The surface this antibody Fv covers on its target, a bacterial heme-binding protein, consists mostly of helix and loop, with charged side chains beside nonpolar ones. All structures and effects described here come from computation, not experiment.

The target sequence is: MLELHSLGLEEAMQAIAAGEAAAARLGLPMAFAVADVSAELIAATRMDGGHPRLLRHSIRKAYTSATMCRNTLWFRRDLEDRLGNLEQWGDPELTTLPGGLVVRSDRGFVGAVGASGGGDKDEEVAHIMVRAMGFEPLIDPRGPAGPES

The starting antibody is: VH: DVQLQESGPSLVKPSQTLSLTCSVTGDSKTRAYKSWIRKFPGNRLEYMGFVDSQDDTYYNPSLKSRISITRDTSKNQYYLDLNSVTTEDTATYYCANYQLGYWGQGTLVTVSA VL: DIVLTQSPATLSVTPGNSVSLSCRASQSISSFLHWYQQKSHESPRLLIKYASELNSGIPSRFSGSGSGTDFTLSINSVETEDFGMYFCQQFYDFPLTFGGGTKLEIK

Structure prediction before any mutation:
Amino acid sequence: MLELHSLGLEEAMQAIAAGEAAAARLGLPMAFAVADVSAELIAATRMDGGHPRLLRHSIRKAYTSATMCRNTLWFRRDLEDRLGNLEQWGDPELTTLPGGLVVRSDRGFVGAVGASGGGDKDEEVAHIMVRAMGFEPLIDPRGPAGPES
Amino acid sequence: DVQLQESGPSLVKPSQTLSLTCSVTGDSKTRAYKSWIRKFPGNRLEYMGFVDSQDDTYYNPSLKSRISITRDTSKNQYYLDLNSVTTEDTATYYCANYQLGYWGQGTLVTVSA
Amino acid sequence: DIVLTQSPATLSVTPGNSVSLSCRASQSISSFLHWYQQKSHESPRLLIKYASELNSGIPSRFSGSGSGTDFTLSINSVETEDFGMYFCQQFYDFPLTFGGGTKLEIK
């Protein structure tokens, strides 16, 4: 018997509301997405004035982070280092664009968020979304230098 | 309230292993991630590493194979071992949560012959 | 490693005046920077999160600004309890790193 812990609609709406408030403070029309532990979309929104591609990008960022159990920025680094190229994974929904963040709890992985339309601010807004759900955004400890055992 | 308390010897001889304990009490909302940081004479701070909720460890490359961070979840304690110390390892040692929002009081460890 | 350079190393101020402390990163770290205060014989105290977010319980005379490589901690109308060391710390990439500190002292 398998027991899974996942983000739900309540967490997703909290994250999206925080992302929209942050985007409003930045003066940028953005889009947001939240995926569950199985990488299935829970909710996604696009602010008025945001290009339709932003919604699709946010959905792909949340999907990628949930599927790969890592931030999209970390996925890009891992591809460059050891996971091959994106085409080898055979999944056209995967993306390496920054702004996708994995969400983890004390029970492990529970889902992911995605934010688009902020350029350099996508990562910051995604951090705000994760914190709004009551979770801590994580830094990939395997960064440029990586931990050594 | 979350409280972190460092304990261990205040004096260690060169070439020995420095061993410290961090005891955590209070709210578990701070996650299972705990970090070790040290402050050298002259006010330089160095992040040493952390242990995550899966017992994976992440160490500052500057410390390489000298450092070991472990935990005992039944006691809610986190441990630092630093091998082959020299006088350059004299510092005040702190434990903290991962985002460094909650710090212990610190314990001064002097490495001297 | 990402290097954080704080300036000035020491800042002398008369209570009641305002000051600004600088932190410069060796590469862009977005807004992923915290500010800490450490008084004599105390542990570091988190003041500012994410470059500009005031931590709970911190007086409103403290504020932070900046993004990218240049960051500023400002203290309006410095009070006598504000003297001590101030550190910036980045959490953009591992390992986490700290600036060298600015000592705020009475003029």

Numbering is sequential along each chain. Antibody residues are marked heavy or light, and all others belong to the target. Initially, the light chain meets the helix bearing Glu124, His127 and Arg131, while both chains touch the loop running through Leu138, Ile139 and Pro141. Each candidate is built on and compared with the incumbent, the best design so far.

Heavy p.Tyr59Phe with light p.Tyr50Leu likely disfavors complex formation strongly. Heavy Tyr59, in CDR-H2, only grazes Glu148, whereas light Tyr50, in CDR-L2, hydrogen-bonds to His127 and lies against both it and Arg131. The candidate cannot be placed reliably on the target, and the pairing obscures each mutation's share.

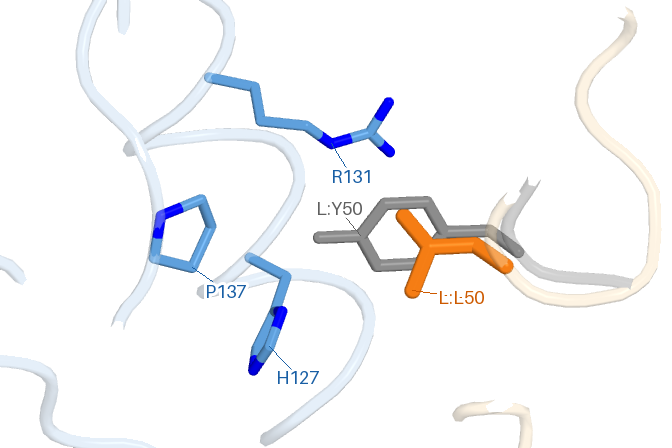
Light p.Tyr50Leu overlaid on the incumbent's pose near His127 and Arg131, with the old side chain gray, the new orange and target residues blue. Only one of the repeated predictions is pictured each time, with dashes for its possible hydrogen bonds; the text counts only contacts that most of the models share.

Binding under light p.Tyr50Leu alone is predicted to be impaired. No dependable pose emerges, but leucine lacks both a hydrogen-bonding group for His127 and a flat ring to lay against Arg131, which may explain the loss.

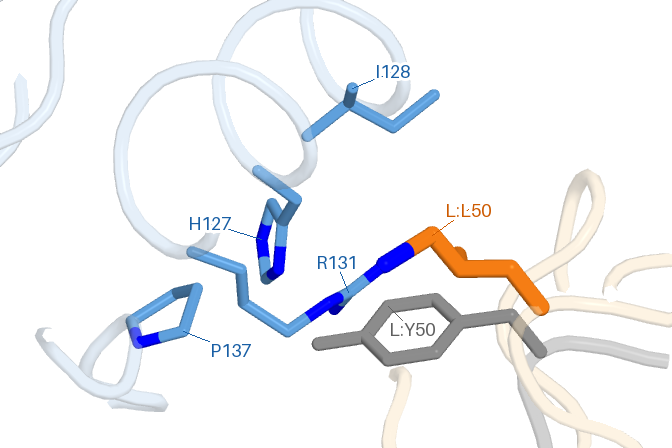
Light p.Tyr50Leu with His127, Ile128 and Arg131.

There is reason to expect that light p.Tyr50Arg makes binding much weaker. Its placement is uncertain. Arginine can donate hydrogen bonds, but it gives up the aromatic ring and would bring positive charge close to Arg131.

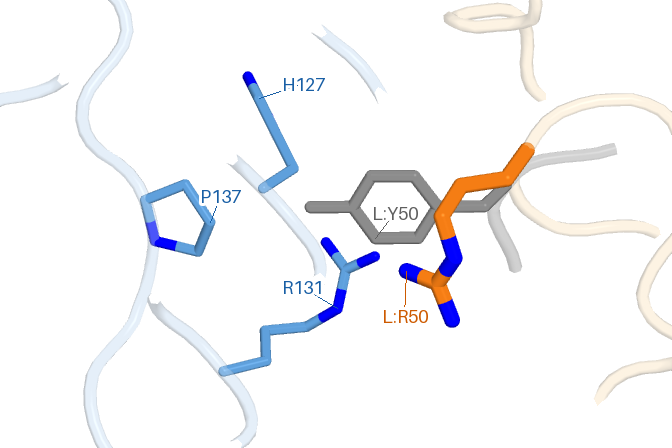
Light p.Tyr50Arg with His127, Arg131 and Pro137.

Light p.Ser31Gly with light p.Tyr50Phe likely disfavors the complex markedly. Two hydroxyls disappear: that of light Ser31 in CDR-L1, a residue hydrogen-bonded to Glu124, and that of light Tyr50. The model settles on no trustworthy arrangement, so keeping the ring is insufficient in this combination, though either mutation could be responsible.

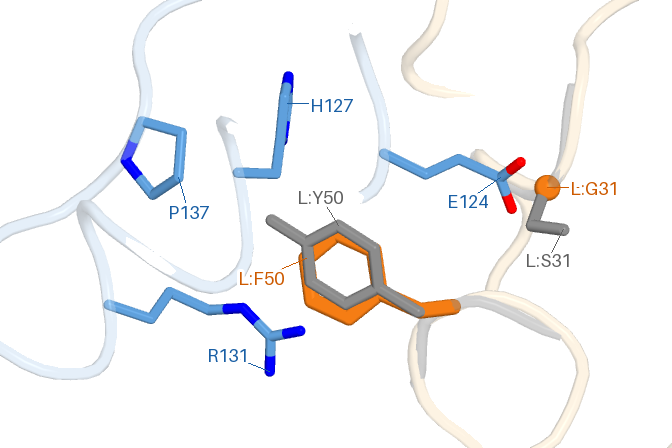
Light p.Tyr50Phe and p.Ser31Gly overlaid on the incumbent's pose near Glu124, His127 and Arg131.

Under light p.Ser30Ala and light p.Asp93Pro, modelled binding is impaired. Light Ser30 merely brushes Asp120 and Glu124, but light Asp93, in CDR-L3, forms a salt bridge with Arg77 and touches Pro144. Proline removes the charge and restricts the backbone, a plausible cost that cannot be checked without a credible pose.

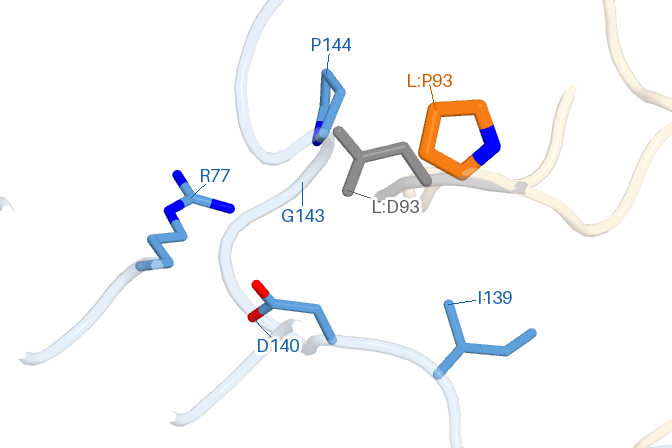
Light p.Asp93Pro with Arg77 and Pro144.

There is reason to expect that heavy p.Tyr33Gln with heavy p.Gln99Met makes binding stronger. In CDR-H1, heavy Tyr33 rests on Leu138, while its replacement only skims Leu138 and Arg104. In CDR-H3, heavy Met99 keeps the contact with Glu136 but loses glutamine's hydrogen bond to the Pro137 backbone. Methionine may suit this partly nonpolar loop, although the contacts do not explain the gain. Both mutations enter the incumbent.

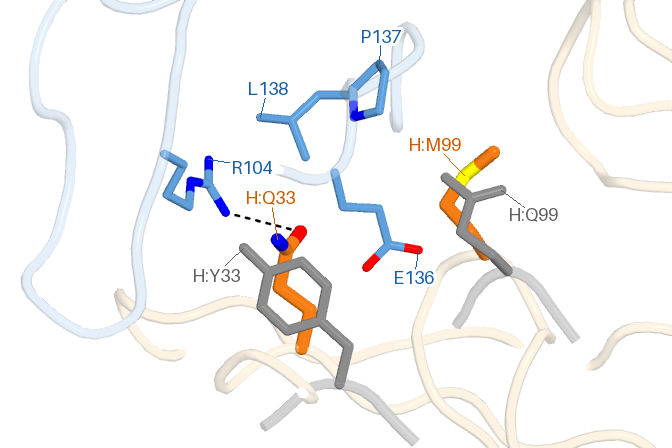
Heavy p.Gln99Met and p.Tyr33Gln with Arg104, Glu136, Pro137 and Leu138.

Light p.Glu53Asp with light p.Phe94Tyr likely works strongly against complex formation. Light Glu53, in CDR-L2, pairs with Arg131, and light Phe94, in CDR-L3, leans on Pro141. The pose becomes unreliable. Aspartate may be too short for the salt bridge, or the added hydroxyl may fit poorly beside the proline.

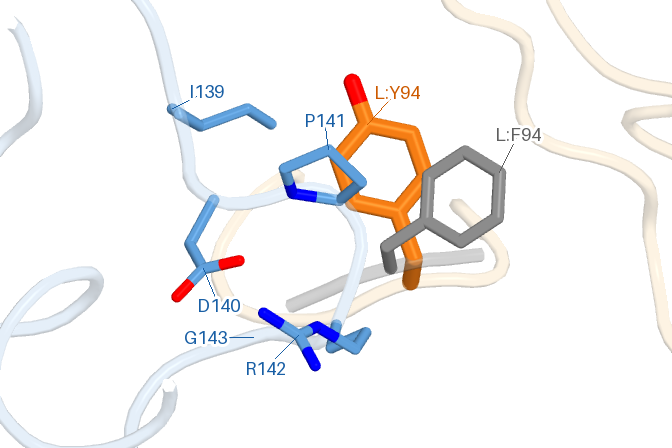
Light p.Phe94Tyr with Asp140, Pro141 and Arg142.

With heavy p.Met99Lys and light p.Phe91Tyr, predicted binding is severely impaired. Heavy Met99 lies against Glu136, and light Phe91 is in marginal contact with His127 and Ile139. Lysine might seem a natural partner for Glu136, yet no convincing complex results. Both mutations add polar groups, which can be costly to bury.

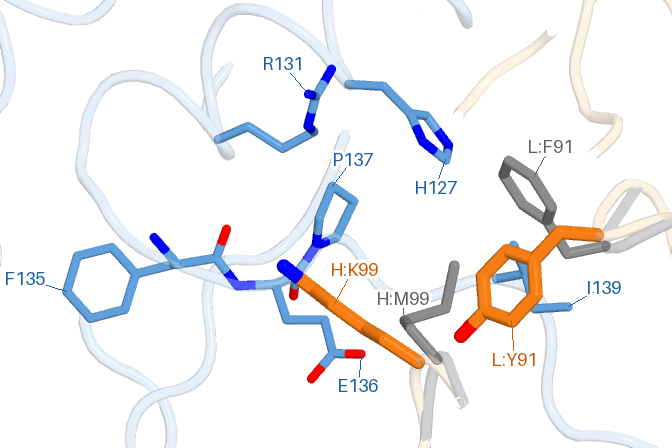
Heavy p.Met99Lys and light p.Phe91Tyr overlaid on the incumbent's pose near His127, Glu136 and Ile139.

Heavy p.Tyr58Met with light p.Phe32His is expected to make binding far weaker. Heavy Tyr58, in CDR-H2, covers Pro141 and Arg142, while light Phe32, in CDR-L1, spans Glu123, Glu124 and His127. The new contacts cannot be assigned, but exchanging these broad rings for a flexible chain and a smaller, polar ring may loosen both patches.

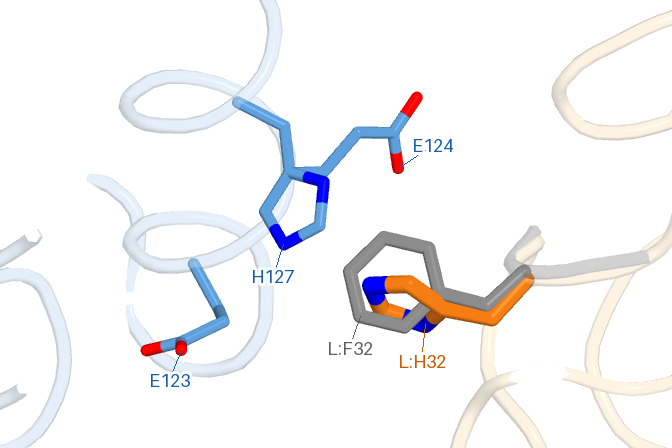
Light p.Phe32His overlaid on the incumbent's pose near Glu123, Glu124 and His127.

Heavy p.Asn97Glu with light p.Glu53Asp likely disfavors association heavily. Heavy Asn97, in CDR-H3, hydrogen-bonds to Glu136, where another glutamate could be repelled, and the partner of Arg131 is again shortened. The binding mode is unresolved, as are the separate effects.

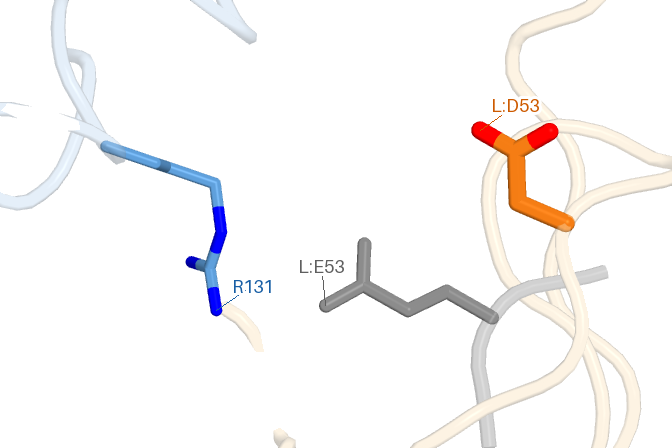
Light p.Glu53Asp with Arg131.

Binding under heavy p.Gln33Leu and heavy p.Tyr58Ile is computed to be impaired. Heavy Leu33 sits more firmly on Leu138 than glutamine does, while heavy Ile58 keeps Pro141 but loses Arg142. The pose shifts, bringing heavy Arg31 onto Asp106 and heavy Tyr98 onto Ile139, but breaking the salt bridge from heavy Asp52 to Arg104 and parting light Phe32 from His127. These distant losses may outweigh the added packing.

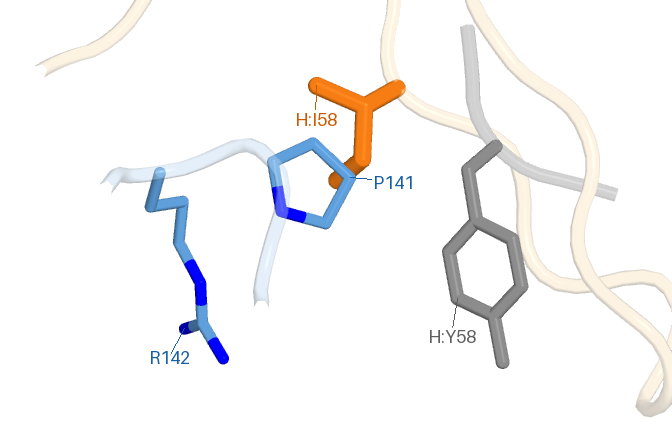
Heavy p.Tyr58Ile with Pro141 and Arg142.

There is reason to expect that light p.Glu53Trp makes binding much weaker. Although no firm pose is available, this single mutation replaces the charge partner of Arg131 with a bulky neutral ring. The acid may also be needed to offset light Lys49, a framework residue whose positive charge lies near that arginine.

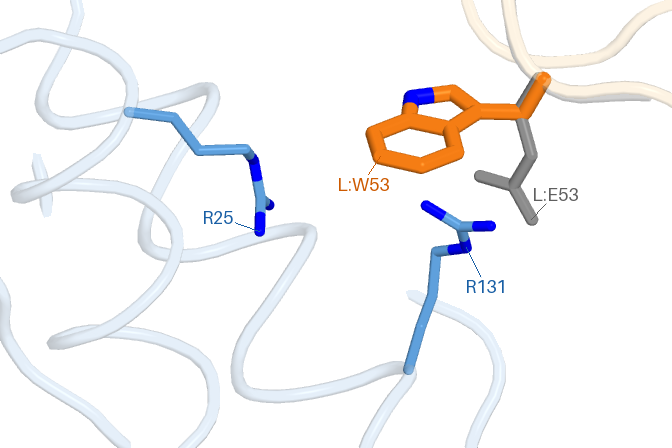
Light p.Glu53Trp overlaid on the incumbent's pose near Arg25 and Arg131.

Light p.Tyr50Leu, now made on the incumbent carrying heavy Gln33 and Met99, likely disfavors complex formation sharply. Once more the antibody finds no reliable position, suggesting that the heavy-chain mutations do not relieve its dependence on the tyrosine's contacts with His127 and Arg131.

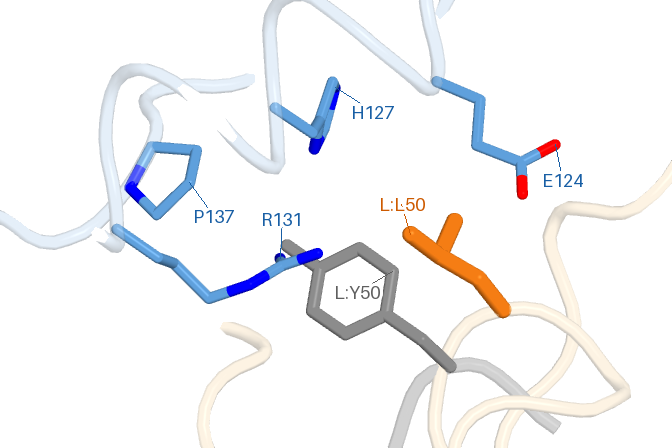
Light p.Tyr50Leu with Glu124, His127 and Arg131.

Under heavy p.Tyr98Gly, predicted binding is greatly improved. Heavy Tyr98, in CDR-H3, lies on Leu138 and hydrogen-bonds to the Ile139 backbone, whereas glycine bonds to Glu136 through its own backbone. Heavy Tyr58 leaves Pro141, but CDR-H1 gains a main-chain hydrogen bond from heavy Lys29 to Asp106 and contacts from heavy Thr30 to Gly134 and Phe135. Removing the ring may let the heavy chain settle closer. This candidate becomes the incumbent.

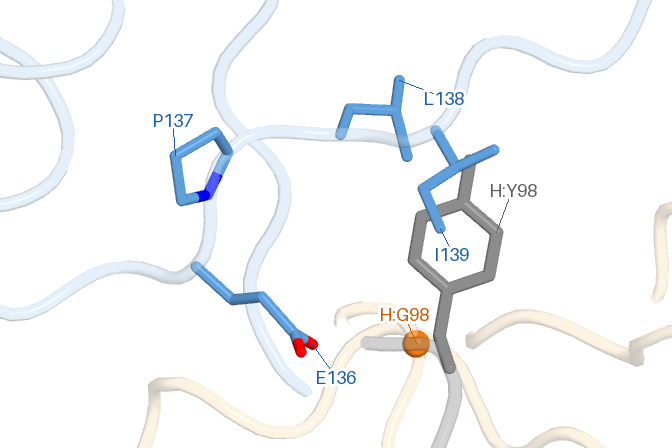
Heavy p.Tyr98Gly with Glu136, Leu138 and Ile139.

Heavy p.Gln33Arg with light p.Tyr50Asn is expected to make binding far weaker. Heavy Gln33 now rests against Leu138, an unpromising neighbor for a charge, and asparagine probably lacks the reach and surface that light Tyr50 offers His127 and Arg131. With the pose undetermined, either could account for the decline.

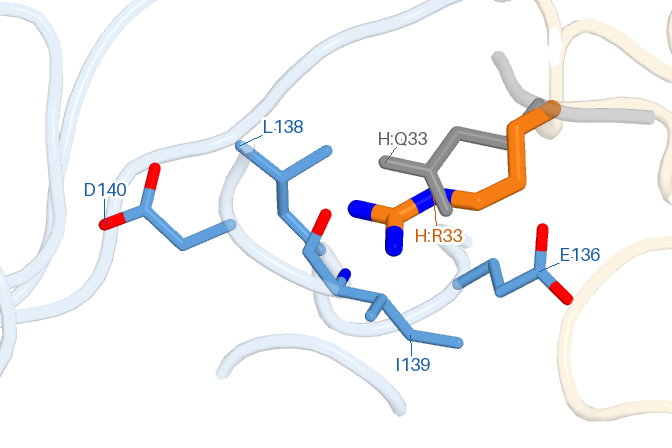
Heavy p.Gln33Arg overlaid on the incumbent's pose near Glu136, Leu138 and Asp140.

Heavy p.Asp56Lys with light p.Tyr92Arg likely favors complex formation. In CDR-H2, heavy Asp56 has a salt bridge to Arg104, while lysine finds no lasting partner. In CDR-L3, light Tyr92 scarcely reaches Trp74 and Arg77, while arginine forms a salt bridge with Glu123. CDR-H1 also adjusts: heavy Ser28 takes over the main-chain bond to Asp106, heavy Lys29 meets Gly134 and the Met133 backbone, and heavy Thr30 leaves Gly134 and Phe135. The new ion pair may contribute, but neither mutation is tested alone. Both are kept.

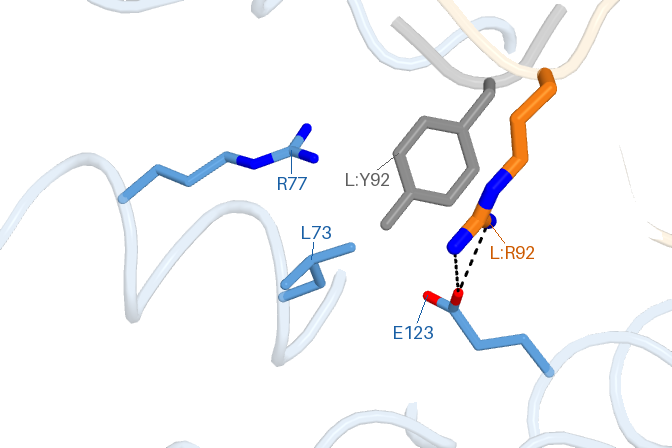
Light p.Tyr92Arg with Leu73, Arg77 and Glu123.

This incumbent is the best design overall, with a confidently modelled interface and much better predicted binding than the start. It carries heavy p.Tyr33Gln, p.Asp56Lys, p.Tyr98Gly and p.Gln99Met, and light p.Tyr92Arg.

Its sequence is: VH: DVQLQESGPSLVKPSQTLSLTCSVTGDSKTRAQKSWIRKFPGNRLEYMGFVDSQDKTYYNPSLKSRISITRDTSKNQYYLDLNSVTTEDTATYYCANGMLGYWGQGTLVTVSA VL: DIVLTQSPATLSVTPGNSVSLSCRASQSISSFLHWYQQKSHESPRLLIKYASELNSGIPSRFSGSGSGTDFTLSINSVETEDFGMYFCQQFRDFPLTFGGGTKLEIK

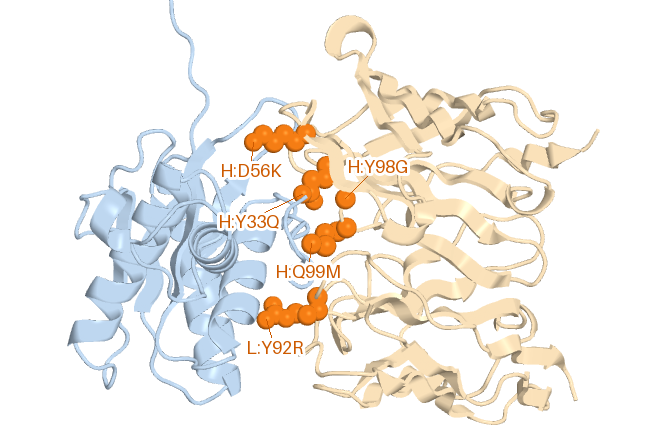
The final complex, with the target pale blue, the antibody pale orange and side chains that differ from the start as orange spheres.

On the target's helix, the predictions favor tyrosine at light 50 for His127 and Arg131, and glutamate at light 53 for Arg131. They also support, through paired mutations only, phenylalanine at light 32 and arginine at light 92 opposite Glu123. Along the loop from Glu136 to Pro141, the clearest preference is for glycine over tyrosine at heavy 98. Around it, the best model uses uncharged side chains: heavy Asn97 bonded to Glu136, heavy Gln33 and Met99 against Leu138 and Ile139, and the rings of heavy Phe50 and Tyr58 on Pro141. Heavy Arg31 and Arg71, both untested, supply positive charge for Asp106.

The predictions argue most firmly against replacing light Tyr50 or Glu53. Combinations that put a charge at heavy 33, 97 or 99, or remove the ring at heavy 58, also fare poorly, though the individual costs remain uncertain.